The target is a Fido domain-containing protein from Coriobacteriia.

Target sequence: MMAATRQSARPFPPLMLDDASSLEAMAGAVMRLHNTLLTIGRCYTTDAAGDRAMLELGRIESVLAGAFCTIYGQSPAYRFTDIFDQVVYVAKHMVKDHIFEDGNKRTSLVFALSVLRFASTPVVLSDSPEPKDNQYYAWIQDLVARRRTLDDLANELRCHCIVSSDDASHV

Starting nanobody, numbered sequentially along the chain: QVQLVESGGGLVQPRGSLRLSCAASGFPLFFLDVSWYRQAPGKEREMVSTIIWLNGSTNYSDSVKGRFTISRDNAKNTVYLHMNSLKPEDTAVYYCNARGLRDNPWGQGTQVTVSS

Structure prediction before any mutation:
Amino acid sequence: MMAATRQSARPFPPLMLDDASSLEAMAGAVMRLHNTLLTIGRCYTTDAAGDRAMLELGRIESVLAGAFCTIYGQSPAYRFTDIFDQVVYVAKHMVKDHIFEDGNKRTSLVFALSVLRFASTPVVLSDSPEPKDNQYYAWIQDLVARRRTLDDLANELRCHCIVSSDDASHV
Amino acid sequence: QVQLVESGGGLVQPRGSLRLSCAASGFPLFFLDVSWYRQAPGKEREMVSTIIWLNGSTNYSDSVKGRFTISRDNAKNTVYLHMNSLKPEDTAVYYCNARGLRDNPWGQGTQVTVSS
């Protein structure tokens, strides 16, 4: 079908980064996101941007390369059904490759959602102050605890995707 | 490599308005922190406004708060500076800068002149 002909012909195709400078820039975006979330969360371990960045950037670049680069001749379009499968992969590996519990989960989730927003496939889930009613919280907790399959988690994102022609969402 | 091009400067009357543009090529500005700076003759370059990539959090220098608004258009890969209630003190060359890259590029600048 469309997946057998061209990568760009499928709905919601995976993203691809073509060069090392784009990969490095994306890893920097993850680091800045994490620092921002630590500040909003009133974390006292917040440092200037780039502190300890060398080691963290290397780990992040490895995860991002697995998601967005061609690996042994296989593009993201070959390895992922769509961008939703791709961001589940990113969130899974970002959580598992970092020791930070809550900061790491929140960073992984928000980055995955940001990739979807960038690709014009934003996902809107229920964002309740009560954790049991908060679908974002449940999604990342189920990922970490393996309570749902990766396919189920990707399907939840697909089911709540809001396709828009611009950033002015009227959900 | 990322390149930035500013535009939209010009001559404007006091209390007038302008919109500056910083268009980028080579990488999405969505994932970068973007700042506007300005430099008046004989003065050091100063920060005017910043937009943080995450949620579009914005910062403004005290001299422009309430008059200037920074915004982002992801489809055009462009960051704007909406300038209202312009004063002669706002006369400067305005530069955009993207941070989060190895080189953190600058644009070439666009002149804003506020005079009667």
């Amino acid at each position: 079908m469309m997946a057998a002909t061209r990568q760009s012909a499928r709905p919601f195709p995976p993203l691809m980064l073509d060069d090392a400078s784009s990969l490095e820039a994306m890893a920097g975006a993850v680091m800045r996101l994490h620092n921002t979330l630590l500040t909003i969360g009133r974390c006292y371990t917040t440092d200037a941007a780039g502190d300890r960045a060398m080691l963290e950037l290397g780990r992040i670049e490895s995860v991002l390369a697995g998601a967005f680069c061609t690996i042994y001749g296989q593009s993201p379009a070959y390895r992922f059904t769509d961008i939703f499968d791709q961001v589940v992969y990113v969130a899974k590996h970002m959580v598992k490759d970092h020791i930070f519990e809550d900061g790491n989960k929140r960073t992984s989730l928000v980055f995955a959602l940001s990739v979807l927003r960038f690709a014009s496939t934003p996902v809107v889930l229920s964002d309740s102050p009560e954790p049991k009613d908060n679908q974002y919280y449940a999604w990342i907790q189920d990922l970490v605890a393996r309570r749902r399959t990766l396919d189920d988690l990707a399907n939840e994102l697909r089911c709540h995707c809001i396709v828009s022609s611009d950033d002015a969402s009227h959900v | 490599q990322v390149q930035l091009v500013e535009s939209g400067g010009g001559l404007v009357q006091p209390r007038g308005s302008l919109r500056l543009s910083c268009a980028a090529s080579g990488f999405p500005l969505f994932f970068l922190d973007v700042s506007w700076y300005r430099q008046a003759p004989g003065k050091e370059r100063e920060m005017v406004s910043t937009i943080i990539w995450l949620n579009g959090s914005t910062n403004y220098s005290d001299s422009v708060k309430g008059r200037f608004t920074i915004s982002r258009d992801n489809a055009k890969n462009t960051v704007y500076l909406h300038m209202n209630s312009l004063k002669p003190e706002d006369t400067a060359v305005y530069y955009c800068n993207a941070r989060g890259l190895r080189d953190n590029p600058w644009g070439q600048g666009t002149q804003v002149t506020v005079s009667s």

Nothing here is measured in an experiment: all structures and effects on binding are computational predictions.

Would the G26K mutant bind the target less well than the starting design? No, it is predicted to bind better. In the binder's CDR1, G26 only grazes target S22, whereas K26 forms a backbone hydrogen bond with it. Binder N74 also comes to rest against target F118. The gain may reflect a shift in how the binder sits more than a need for lysine. G26K is carried forward into the running best.

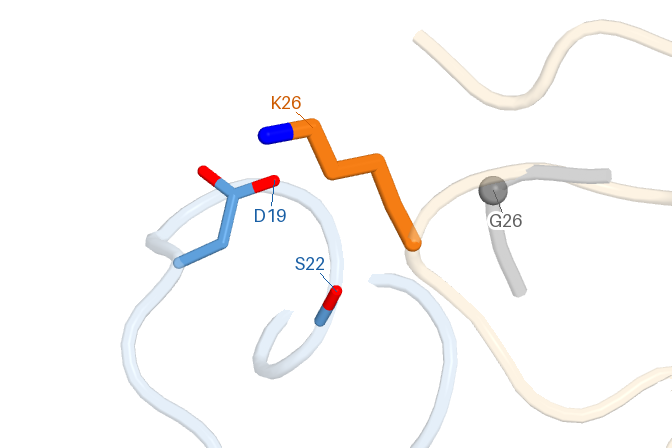
G26K beside target D19 and S22, with the old side chain in gray, the new one in orange and target residues in blue. Each close-up shows one of several predicted models, with close polar atoms joined by dashes; the text counts only contacts that most of the models share.

Is the mutant with F27E and F31L a gain or a loss for binding? Seemingly a large loss, by prediction. Both edits are in CDR1, where F27 lies against target S22, A25 and M26, and F31 against target M26, A29, F111 and F118. The mutant cannot be placed reliably on the target. A charge and a smaller side chain probably suit this mostly nonpolar surface poorly, though their effects cannot be separated.

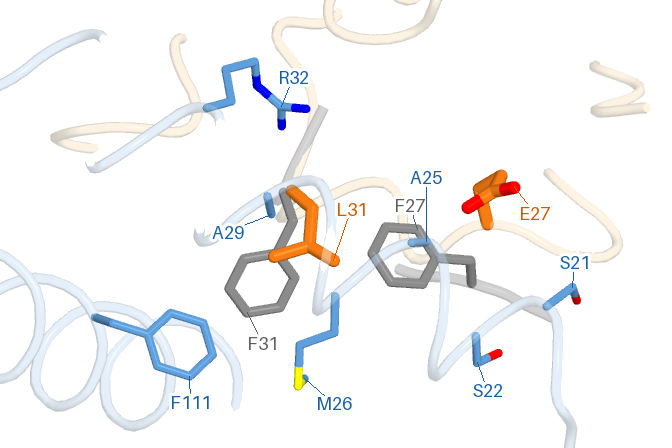
F27E and F31L with target S21, S22, A25, M26, A29, R32 and F111.

Does the mutant with P28W and G100W retain, exceed or fall short of the running best's binding? It is predicted to fall far short. P28 in CDR1 rests on target F118, and G100 in CDR3 just brushes target R32. With both tryptophans, no dependable pose emerges. Proline and glycine each shape a loop's backbone, so either edit could distort its loop or crowd the interface.

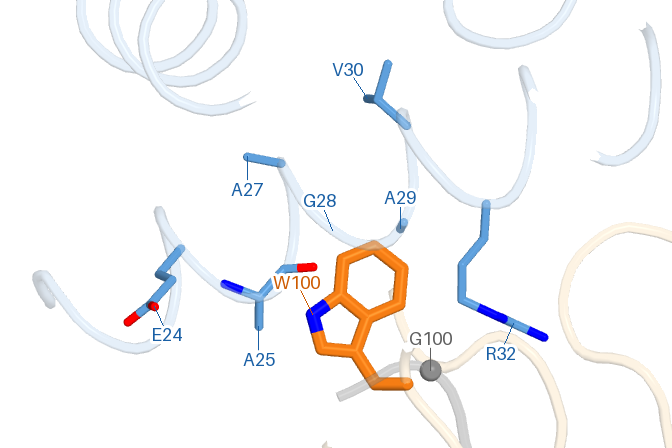
G100W, laid onto the earlier design's pose, near target E24, A25, G28, A29 and R32.

Would the F30L mutant bind less well than the running best? Yes, far less well in the prediction. F30 in CDR1 sits against target S114, R117 and F118, and with leucine the binding position becomes uncertain. This lone edit suggests that being hydrophobic is not enough here. A broad, flat ring probably covers the target's arginine and phenylalanine better than a branched chain can.

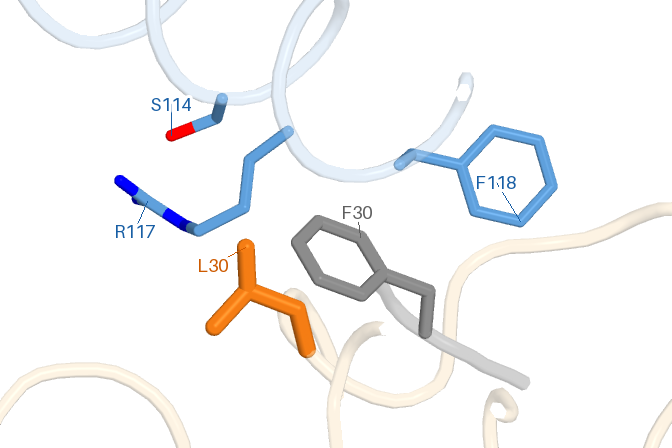
F30L next to target S114, R117 and F118.

Does the mutant with F31L and W53E gain or lose binding? The computed result is a heavy loss. Binder F31 is nestled among target M26, A29, F111 and F118, while W53 in CDR2 leans on target L33 and S114. The mutant has no trustworthy pose. Losing both rings and putting a charge beside a leucine could weaken the nonpolar core, but neither edit can be singled out.

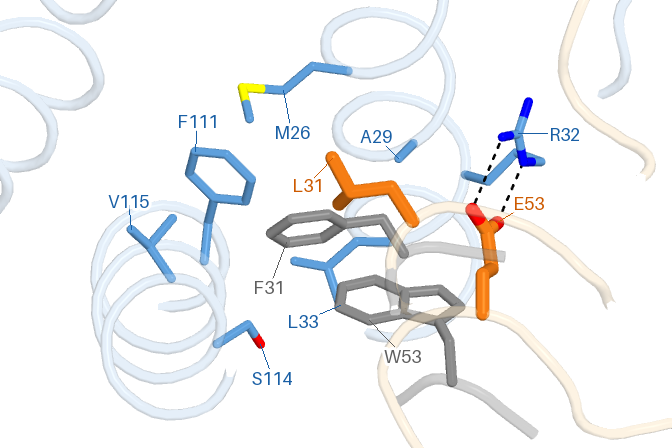
F31L and W53E among target M26, A29, L33, F111 and S114.

Does the R102N mutant match, exceed or fall short of the running best? Its expected binding falls far short. R102 in CDR3 makes only light contact with target E24 in the running best, yet the asparagine version cannot be placed with confidence. So faint a contact does not explain the size of the loss. Arginine's reach and charge may matter, since it forms a salt bridge with that glutamate in the starting design.

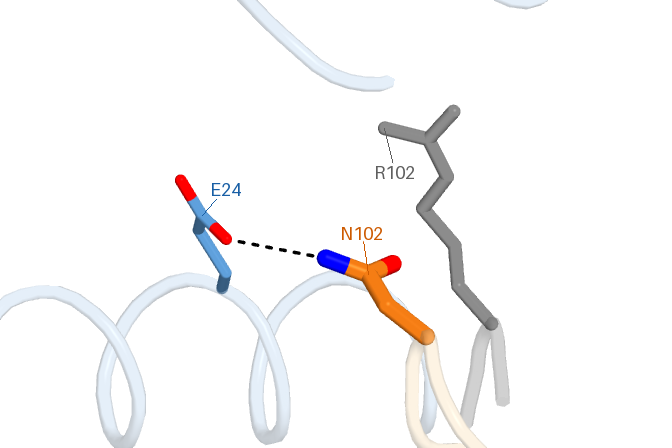
R102N near target E24.

Would the mutant with K26H and W53Q bind less well than the running best? Yes, it is modelled as binding much less well. Binder K26 has its backbone hydrogen bond to target S22, and binder W53 covers target L33 and S114. The mutant finds no convincing pose. Glutamine is uncharged but still lacks tryptophan's wide nonpolar face, which is a plausible cause, although histidine may contribute.

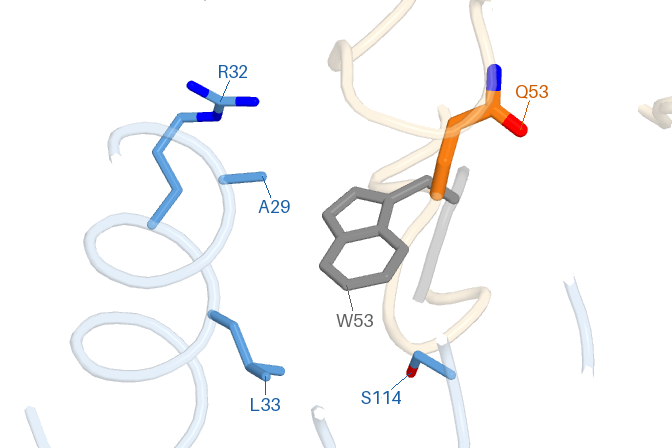
W53Q beside target A29, R32, L33 and S114.

Is the mutant with F30E and W53Y a gain or a loss? Seemingly a large loss in predicted binding, with no reliable placement. Binder F30 meets target S114, R117 and F118, and binder W53 meets target L33 and S114. Glutamate could in principle pair with the arginine, but it gives up the ring. Since leucine alone at position 30 is already costly, this mutant says little about tyrosine at 53.

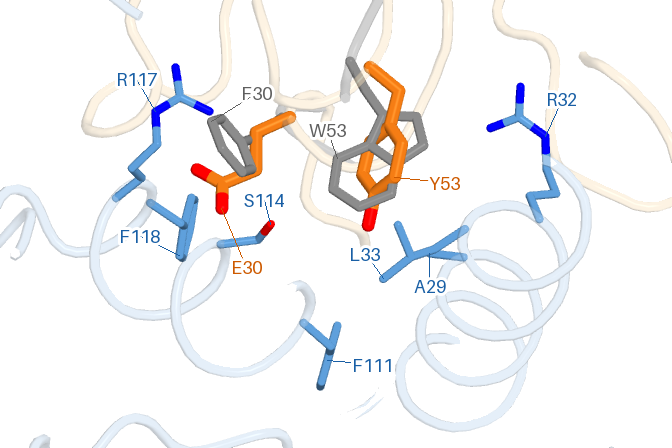
F30E and W53Y, laid onto the earlier design's pose, with target L33, S114, R117 and F118.

Does the D103T mutant retain, exceed or fall short of the running best's binding? It is predicted to exceed it. Neither aspartate nor threonine at this CDR3 position touches the target consistently, but CDR1 shifts. Binder F27 leaves target S22, A25 and M26 for S21, while binder P28 picks up target S22 and binder F31 picks up target A25. The benefit appears indirect, perhaps through loop shape or the removal of a negative charge. D103T is carried forward alongside G26K.

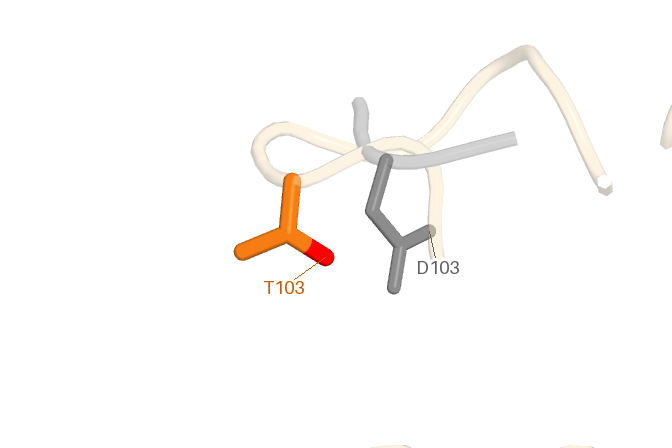
D103T, with no target residue close enough to be drawn.

Would the mutant with K26H and R102W bind less well than the running best? Yes, far less well by computation. Binder K26 hydrogen-bonds through the backbone to target S22, and binder R102 now lies against target E24 and makes a backbone hydrogen bond with it. The mutant's pose is unresolved. Tryptophan offers the glutamate no opposite charge, which fits the R102N result, but K26H is not tested separately.

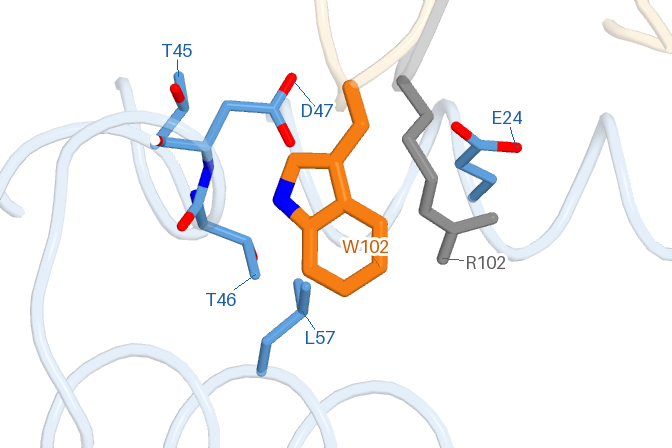
R102W, laid onto the earlier design's pose, near target E24, T45, T46, D47 and L57.

Is the D33W mutant a gain or a loss for binding? The prediction points to a steep loss. D33 in CDR1 forms a salt bridge with target R32, and the tryptophan version has no dependable pose. Although a ring can stack on arginine, this spot seems to favor a small acidic partner. Lost charge and added bulk could both play a part.

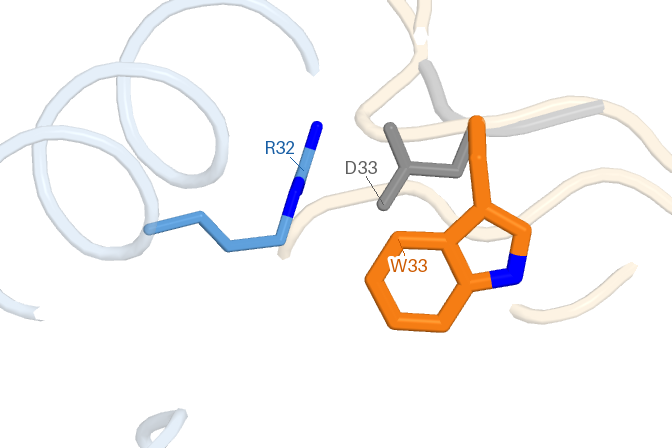
D33W facing target R32.

Does the mutant with L32A and W53F retain, exceed or fall short of the running best's binding? It is predicted to roughly retain it. In the binder's CDR1, L32 rests on target A25, whereas A32 only skims target R32. Binder F53 keeps tryptophan's contacts with target A29 and S114, adding target F111 and a backbone hydrogen bond to target R117. Binder F27 regains target A25. A smaller nonpolar ring seems workable at 53, though the edits may offset each other. Neither is carried forward from this mutant.

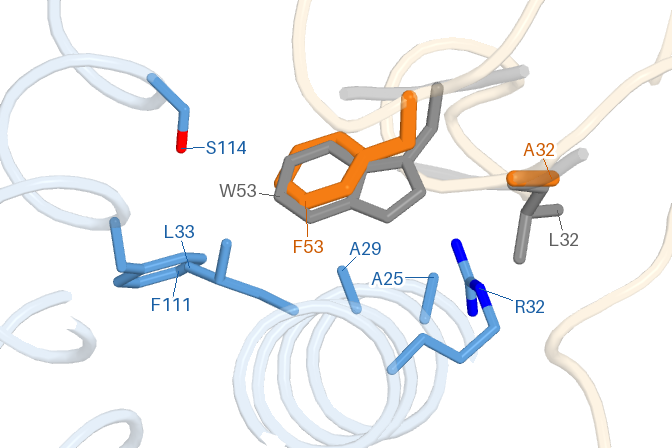
L32A and W53F with target A25, A29, R32, L33, F111 and S114.

Would the mutant with F31L and N55Y bind less well than the running best? Yes, its expected binding is much weaker, and its placement is uncertain. Binder F31 contacts target A25, M26, A29, F111 and F118 and makes a backbone hydrogen bond to target R32. N55 in CDR2 has no lasting target contact. That makes leucine underfilling the F31 site the likelier cause, without ruling out the tyrosine.

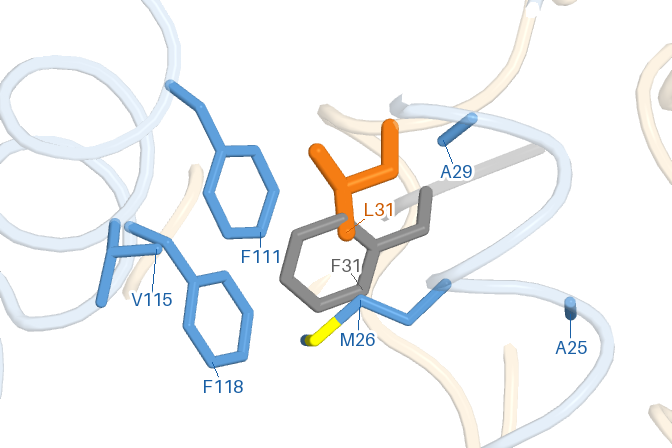
F31L amid target A25, M26, A29, F111, V115 and F118.

Does the mutant with K26L and F30L gain or lose binding? Seemingly it loses a great deal, as modelled. Binder K26 makes the backbone hydrogen bond to target S22, and binder F30 lies across target S114, R117 and F118. No credible pose remains. F30L causes a large loss by itself, so little can be learned about leucine at 26.

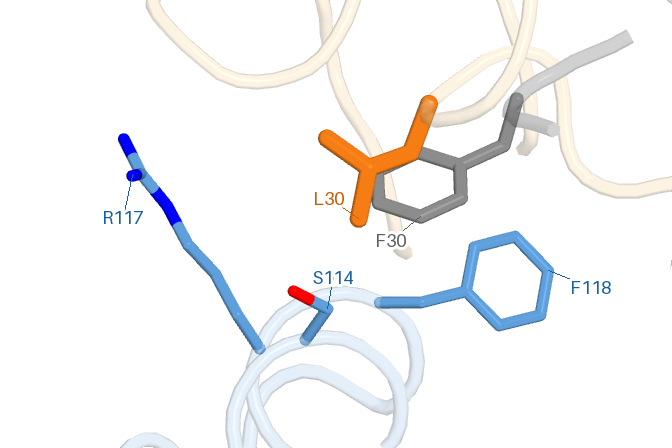
F30L beside target S114, R117 and F118.

Does the mutant with K26G and L32A match, exceed or fall short of the running best? Its computed binding exceeds it. Back to glycine, binder position 26 trades its hydrogen bond with target S22 for glancing contacts with target D19, S21 and S22. Binder position 32 leaves target A25 and just brushes target R32. Binder R72 also no longer sits close to target R117, which may ease repulsion between like charges. Neither edit can take the credit alone, but the lysine is evidently dispensable in this setting. Both edits are carried forward with D103T.

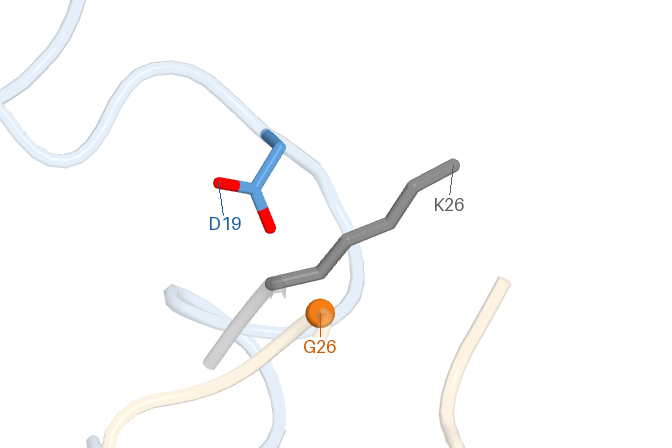
K26G near target D19.

Would the F31G mutant bind less well than the running best? Yes, it is predicted to bind far less well. Binder F31 fills the space among target A25, M26, A29, F111 and F118, with a backbone hydrogen bond to target R32. With glycine, the binder cannot be positioned reliably. Removing the side chain probably empties this nonpolar site and loosens the loop, in keeping with the losses in every mutant carrying F31L.

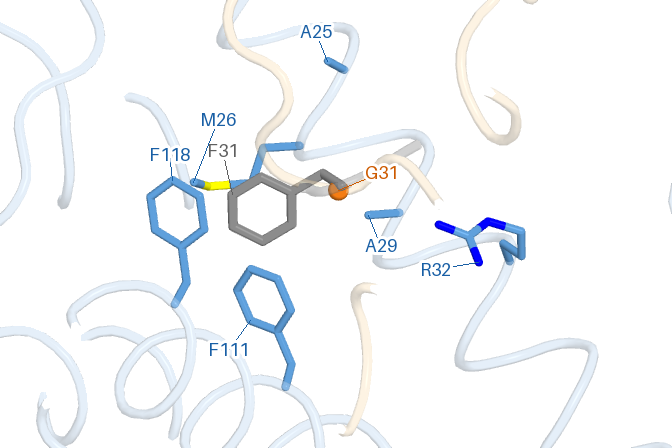
F31G among target A25, M26, A29, R32, F111 and F118.

The best design overall carries L32A and D103T, with position 26 back at its original glycine. It is predicted to bind far better than the start, and its interface is modelled with confidence.

Final sequence: QVQLVESGGGLVQPRGSLRLSCAASGFPLFFADVSWYRQAPGKEREMVSTIIWLNGSTNYSDSVKGRFTISRDNAKNTVYLHMNSLKPEDTAVYYCNARGLRTNPWGQGTQVTVSS

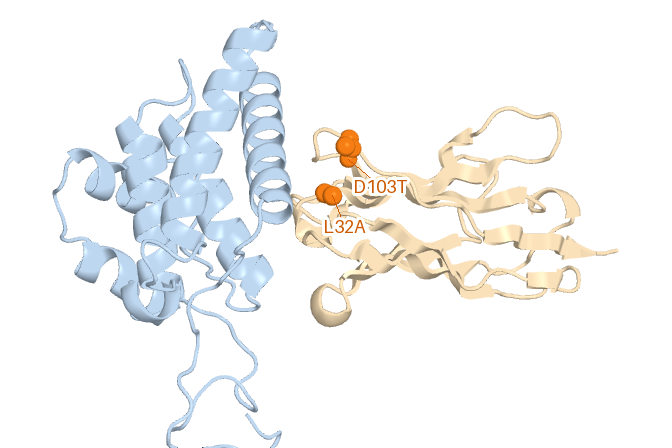
The final complex, with the target in pale blue, the binder in pale orange and the side chains that differ from the start as orange spheres.

Against this largely helical site, the predictions favor an aromatic core flanked by matched charges. The clearest preferences are phenylalanine at binder 30, against target R117 and F118, and at binder 31, among target A25, M26, A29, F111 and F118. At binder 53, beside target A29 and S114, they favor a nonpolar ring, either tryptophan or possibly phenylalanine. Binder F27, P28, L54 and L101 add surrounding packing, though none is tested alone.

The favored charges are an acid at binder 33, for target R32, and arginine at binder 102, which in the final model forms salt bridges with target E24 and E61. Threonine is preferred to aspartate at binder 103, and small side chains at binder 26 and 32 do well together. The predictions argue against shrinking the rings at 30 and 31 or replacing either charged partner with a neutral residue. Less certainly, they also disfavor polar replacements in the aromatic core and added bulk at binder 28 and 100.